An antibody Fv against a heavy-metal-associated domain

The binder covered a surface of the heavy-metal-associated domain-containing protein formed by two helices and their adjoining loops. This patch mixed charged side chains with glycines and alanines, whose small size leaves the backbone accessible.

Target sequence: MSEITLNVKGMKCGGCKKRVEDALVSLPGVSSVKIDLKKGEVQVAYDETSTGPEQIRKKIGEAGYQVA

Starting design: VH: QVQLQQSGAELVRAGSSVKMSCKASGYTFTDYYMNWVKQRPGQGLEWIGYIFPRSDLSSYNEKFKGKTTLTVDRSSSTAYMQLRSLTSEDAAVYFCAREVGIKPGDDYVDMWSWGQGTTLTVSS VL: DIQMTQTTSSLSASLGDRVTISCRASQDIDKFLNWYQQKPDGTVKLLIYYASSLKSGVPSRFSGSGSGTDYSLTISNLEHEDIATYFCQQLKSGSPTFGGGTKLEIK

All structures and outcomes described here came from computational prediction, and none was tested experimentally. Numbering is sequential along each chain. Binder residues are marked VH or VL, and unmarked residues belong to the target.

At the start, VH Tyr33 and VH Tyr50 lay against Arg19, which formed a salt bridge with VH Glu99. VH Phe52 covered Glu62 through Gly64, while VH Tyr108 and VL Phe32 met the stretch from Lys12 to Gly14.

Trial 1. Changing VH tyrosine 33 to tryptophan and VH tyrosine 108 to tryptophan had a negative predicted effect. VH Trp33, in CDR-H1, still rested on Arg19 and reached Tyr65, but lost the hydrogen bond to the Ala63 backbone. VH Trp108, in CDR-H3, stayed against Lys12 and Cys13. The binder shifted, perhaps to accommodate the larger rings.

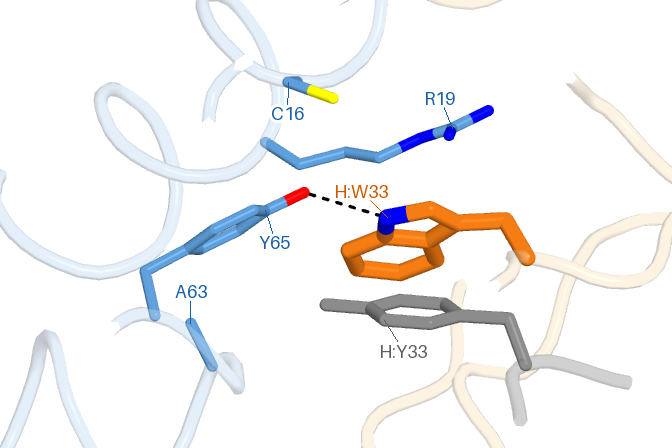
VH tyrosine 33 to tryptophan, with the old side chain gray, the new one orange, and target Cys16, Arg19, Ala63 and Tyr65 blue. In every panel, a dashed line is a polar contact in that particular model; the text counts only contacts that most of the models share.

Trial 2. With VH phenylalanine 52 to asparagine, VH serine 55 to isoleucine and VL lysine 92 to glutamate, the modelled interface improved. In CDR-H2, VH Asn52 gave up the ring's packing but took over hydrogen bonding to the Glu62 backbone from VH Ser55, while VH Ile55 leaned on Glu62. In CDR-L3, VL Glu92 turned a faint contact with Gly14 and Gly15 into hydrogen bonds between backbones. Either region may have supplied the gain, and all three replacements entered the running best.

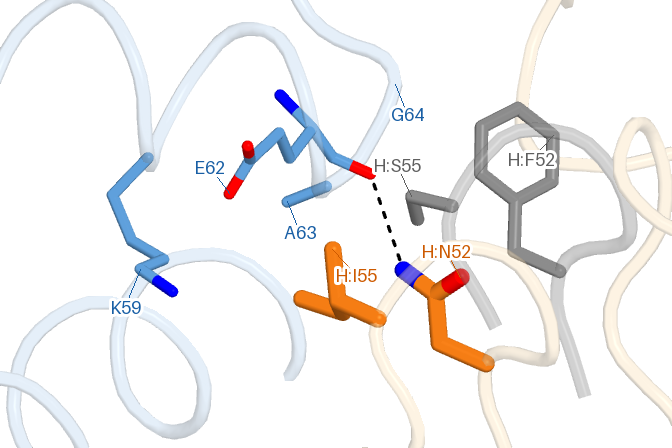
VH phenylalanine 52 to asparagine and VH serine 55 to isoleucine, with Glu62, Ala63 and Gly64.

Trial 3. VH tyrosine 50 to methionine, VH isoleucine 102 to leucine and VL glutamate 92 to tyrosine came out far behind in the prediction. Previously, VH Tyr50 had touched Arg19 and hydrogen-bonded to Asp22, VH Ile102 had met Gly64, and VL Glu92 had held Gly14 and Gly15. The variant could not be placed reliably, so losing the VH Tyr50 hydroxyl was only one possible cause.

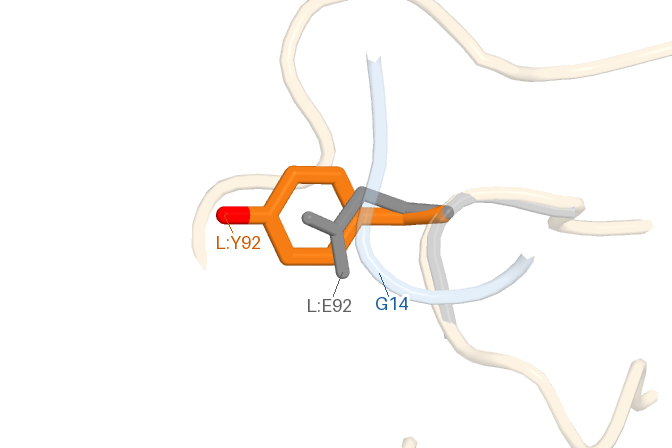
VL glutamate 92 to tyrosine, overlaid on the earlier pose beside Gly14.

Trial 4. VH tyrosine 50 to isoleucine and VH serine 59 to asparagine were predicted to impair binding severely. Both original hydroxyl-bearing residues had hydrogen-bonded to Asp22, and VH Ser59 also to Lys18. No dependable pose emerged, plausibly because this polar attachment to the first helix was disrupted.

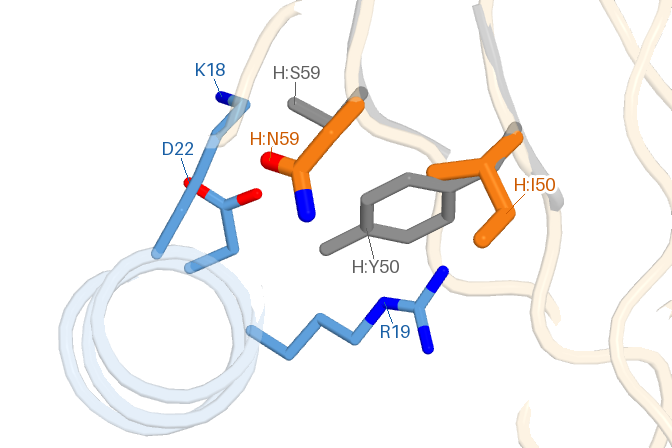
VH serine 59 to asparagine and VH tyrosine 50 to isoleucine, overlaid on the earlier pose with Lys18, Arg19 and Asp22.

Trial 5. For VH tyrosine 33 to histidine, VH arginine 54 to asparagine and VH leucine 57 to phenylalanine, the predicted effect was strongly negative. The new pose was too uncertain to interpret. VH Arg54 had only grazed Glu62, so likelier causes were a histidine too short to reach Ala63, or a phenylalanine too bulky for the leucine's place against Asp22 and Ala23.

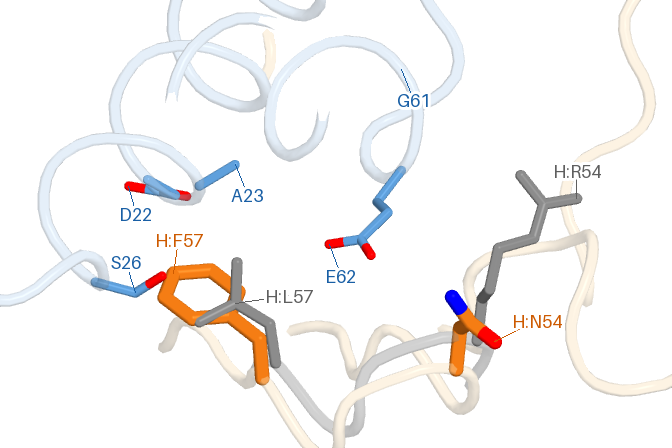
VH leucine 57 to phenylalanine and VH arginine 54 to asparagine, overlaid on the earlier pose with Asp22, Ala23 and Glu62.

Trial 6. The modelled interface deteriorated sharply with VH asparagine 52 to arginine, VH leucine 57 to phenylalanine and VH isoleucine 102 to valine.

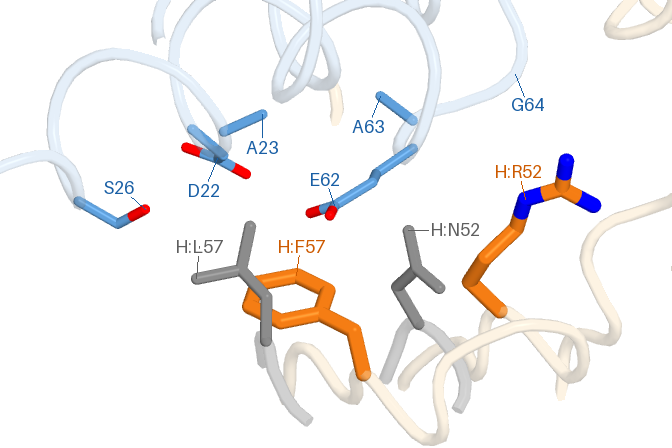
VH leucine 57 to phenylalanine and VH asparagine 52 to arginine, with Asp22, Ala23 and Glu62.

Trial 7. VH tyrosine 33 to arginine and VH tyrosine 108 to glutamine were predicted to be very harmful. They removed one ring from Arg19 and another from Cys13 and Cys16, and left no trustworthy pose. Placing a positive charge beside Arg19 may have compounded the loss of packing.

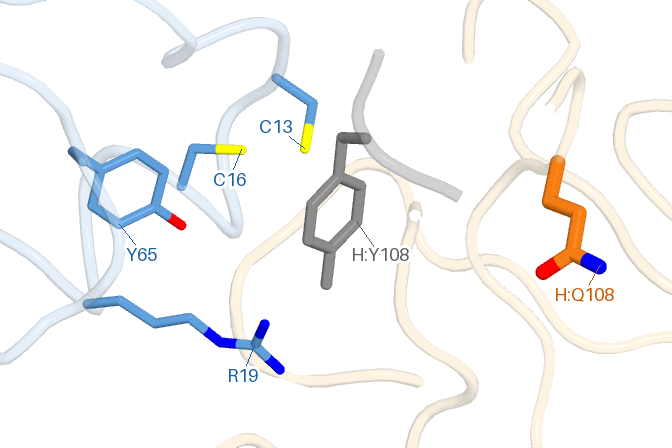
VH tyrosine 108 to glutamine, overlaid on the earlier pose with Cys13, Cys16, Arg19 and Tyr65.

Trial 8. VH tyrosine 33 to methionine, VH arginine 54 to lysine and VH tyrosine 108 to methionine came out behind in the prediction. VH Met33 kept contact with Arg19 but had no hydroxyl for Ala63, and VH Met108 made no lasting contact. VH Lys54 settled against Glu62, apparently without making up for those losses.

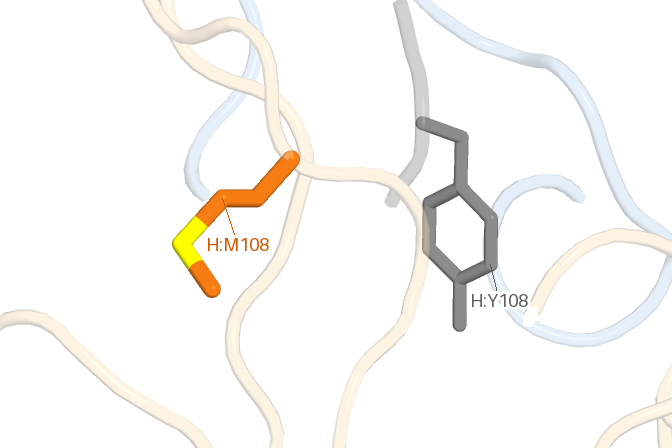
VH tyrosine 108 to methionine, with the old binder overlaid on the new pose.

Trial 9. VH glycine 101 to phenylalanine and VH aspartate 106 to histidine were predicted to improve binding, and both were carried forward. Neither new CDR-H3 residue touched the target consistently, and the bond from the VH Asp106 backbone to Lys12 disappeared. Elsewhere, VH Tyr33 gained packing against Ala63, VL Phe32 reached Lys12, and VL Glu92 added a bond to the Gly14 backbone. The benefit may have been indirect, through the shape of the loop.

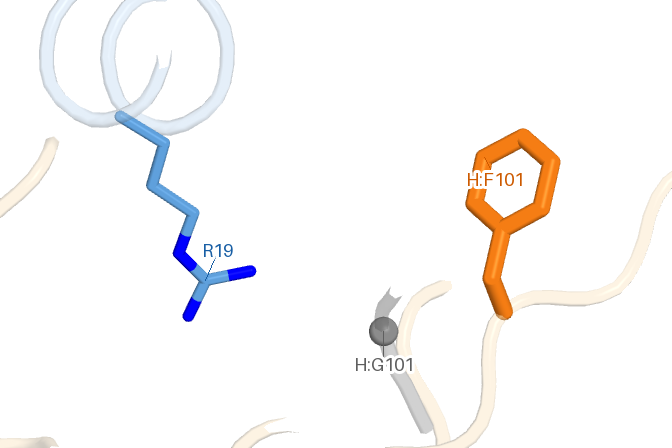
VH glycine 101 to phenylalanine, with Arg19.

Trial 10. Combining VH aspartate 31 to glutamate, VH histidine 106 to aspartate and VL proline 96 to tyrosine had a negative predicted effect. VL Tyr96 hydrogen-bonded to Arg19 where proline had made no stable contact, but VL Glu92 lost its recently added bond to Gly14. Neither VH position engaged the target before or after, so the contacts did not clearly explain the result.

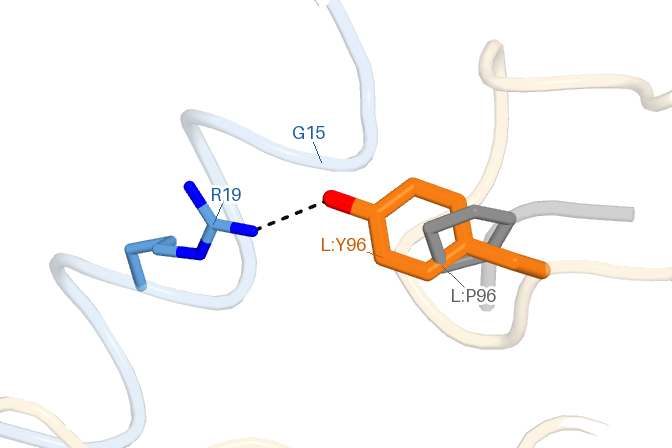
VL proline 96 to tyrosine, with Gly15 and Arg19.

Trial 11. VH glycine 105 to proline, VL serine 95 to proline and VL proline 96 to tyrosine came out ahead in the prediction and joined the running best. The pose moved, and this time VL Tyr96 lay against Lys18, as did VH Tyr50 and the framework residue VH Trp47. Such rings suit lysine's long hydrocarbon stem. VH Tyr50 also bonded to the Lys18 backbone, while VL Glu92 lost a backbone bond to Gly14 and, in this pose, formed a salt bridge with Lys17. Neither new proline held the target, but they may have favored this arrangement by stiffening their loops.

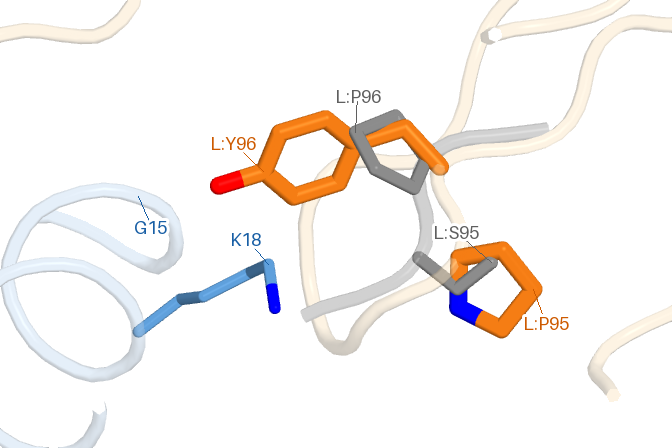
VL proline 96 to tyrosine and VL serine 95 to proline near Gly15 and Lys18, with the old binder overlaid on the new pose.

Trial 12. After VH histidine 106 to asparagine and VL leucine 91 to histidine, the modelled interface deteriorated. VL His91 gained a backbone hydrogen bond with Gly15, but VH Asn106 lost a glancing contact with Gly10. Nearby, VH Tyr108 lost its bonds to Gly10 and Gly64 and its packing against Tyr65, which probably outweighed the gain.

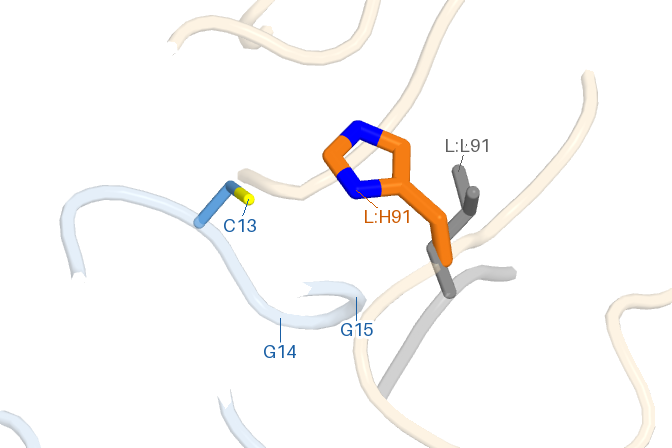
VL leucine 91 to histidine, with Cys13, Gly14 and Gly15.

Trial 13. VH histidine 106 to aspartate, VL glutamate 92 to leucine and VL tyrosine 96 to alanine were predicted to impair binding greatly. Uncharged VL Leu92 could not keep the Lys17 salt bridge, small VL Ala96 no longer reached Lys18, and VH Tyr50 also let go of Lys18. Releasing both lysines probably mattered more than the faint Gly10 contact lost at VH position 106.

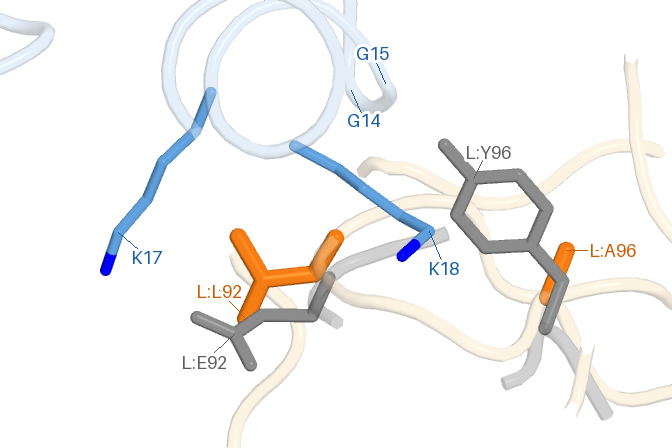
VL glutamate 92 to leucine and VL tyrosine 96 to alanine, with Gly14, Gly15, Lys17 and Lys18.

Trial 14. VH isoleucine 55 to valine and VL tyrosine 96 to phenylalanine were predicted to be harmful. Each kept its partner, Glu62 and Lys18 respectively, and VL Phe96 added Gly15. However, VH Leu57 left Ser26, and VH Tyr108 lost Gly10 and Cys16, suggesting that even small trims could alter the fit farther away.

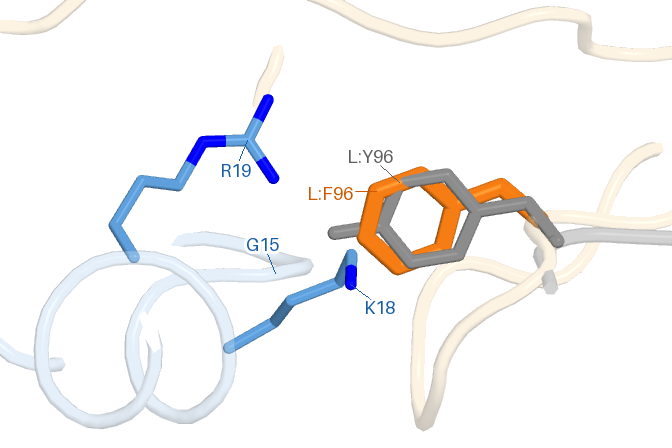
VL tyrosine 96 to phenylalanine, with Gly15, Lys18 and Arg19.

Trial 15. With VH tyrosine 33 to phenylalanine, VH tyrosine 108 to isoleucine and VL phenylalanine 32 to tyrosine, the design came out far behind in the prediction. VH Phe33 stayed on Arg19 but, lacking a hydroxyl, lost the Ala63 bond. VH Ile108 retained none of the tyrosine's contacts with Gly10, Cys16, Gly64 and Tyr65. VL Tyr32, in CDR-L1, still met Cys13, Gly14 and Leu37, making the VH replacements the likelier cause.

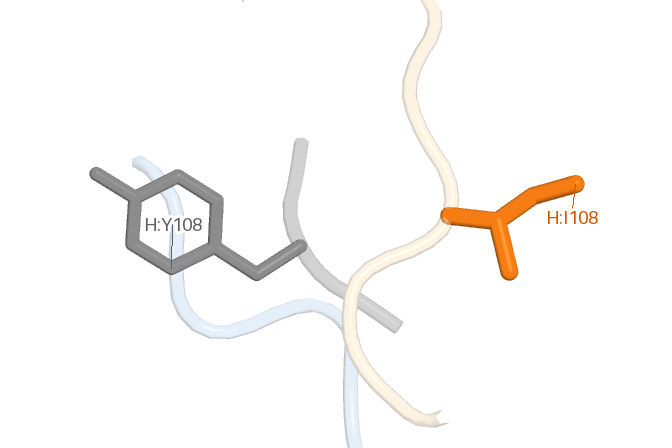
VH tyrosine 108 to isoleucine, with the old binder overlaid on the new pose.

Trial 16. VH tyrosine 50 to lysine, VH tyrosine 108 to histidine and VH aspartate 110 to glycine had a strongly negative predicted effect, with no credible pose. VH Asp110 had paired with Arg19 and bonded to the Gly14 and Gly15 backbone at the start of the helix, a natural site for a carboxylate. Removing it and two well-connected tyrosines, while adding positive charge near Lys18 and Arg19, probably undermined the center of the interface.

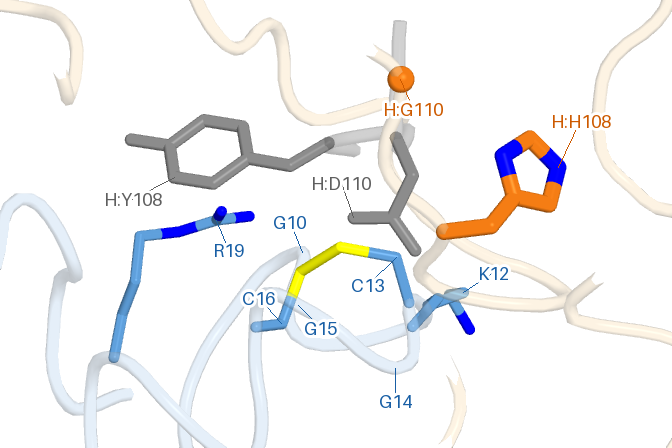
VH tyrosine 108 to histidine and VH aspartate 110 to glycine, overlaid on the earlier pose with Gly10, Gly14, Gly15, Cys16 and Arg19.

The overall best was the design from trial 11, which also carried the replacements from trials 2 and 9. It came out far ahead of the start in the prediction, with a confidently modelled interface.

Final design: VH: QVQLQQSGAELVRAGSSVKMSCKASGYTFTDYYMNWVKQRPGQGLEWIGYINPRIDLSSYNEKFKGKTTLTVDRSSSTAYMQLRSLTSEDAAVYFCAREVFIKPPHDYVDMWSWGQGTTLTVSS VL: DIQMTQTTSSLSASLGDRVTISCRASQDIDKFLNWYQQKPDGTVKLLIYYASSLKSGVPSRFSGSGSGTDYSLTISNLEHEDIATYFCQQLESGPYTFGGGTKLEIK

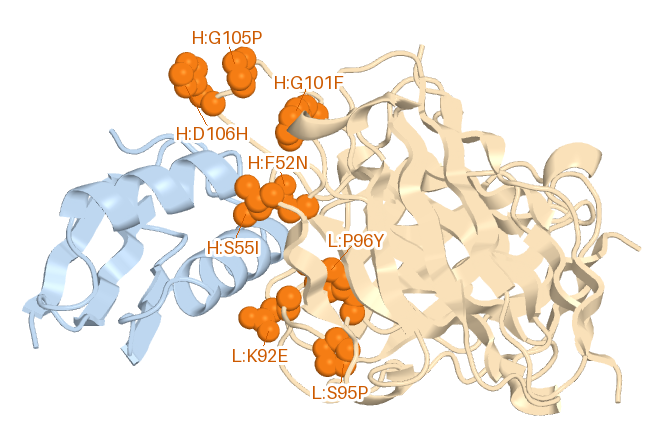
The whole final complex, with the target pale blue, the binder pale orange and side chains that differ from the start as orange spheres.

The predictions favored meeting the target's basic helix with rings and acids: VH Tyr33, VH Tyr50, VH Glu99 and VH Asp110 around Arg19; VH Trp47, VH Tyr50 and VL Tyr96 around Lys18; and VL Glu92 opposite Lys17. They also favored hydrogen bond donors, with VH Tyr50 and VH Ser59 serving Asp22, and VH Asn52, VH Tyr33 and VH Tyr108 serving the backbone from Glu62 to Gly64. VH Ile55, VH Leu57 and VL Phe32 supplied nonpolar packing. Extra bulk in CDR-H2 appeared unsuitable, since VH Arg52 lost the Glu62 bond and VH Phe57 left Asp22 and Ala23 in the shifted pose of trial 6. The predictions also argued against removing the acids facing Lys17 and Arg19, or replacing the tyrosines at VH positions 33, 50 and 108. Because every trial combined replacements, these preferences remained inferences from groups of changes.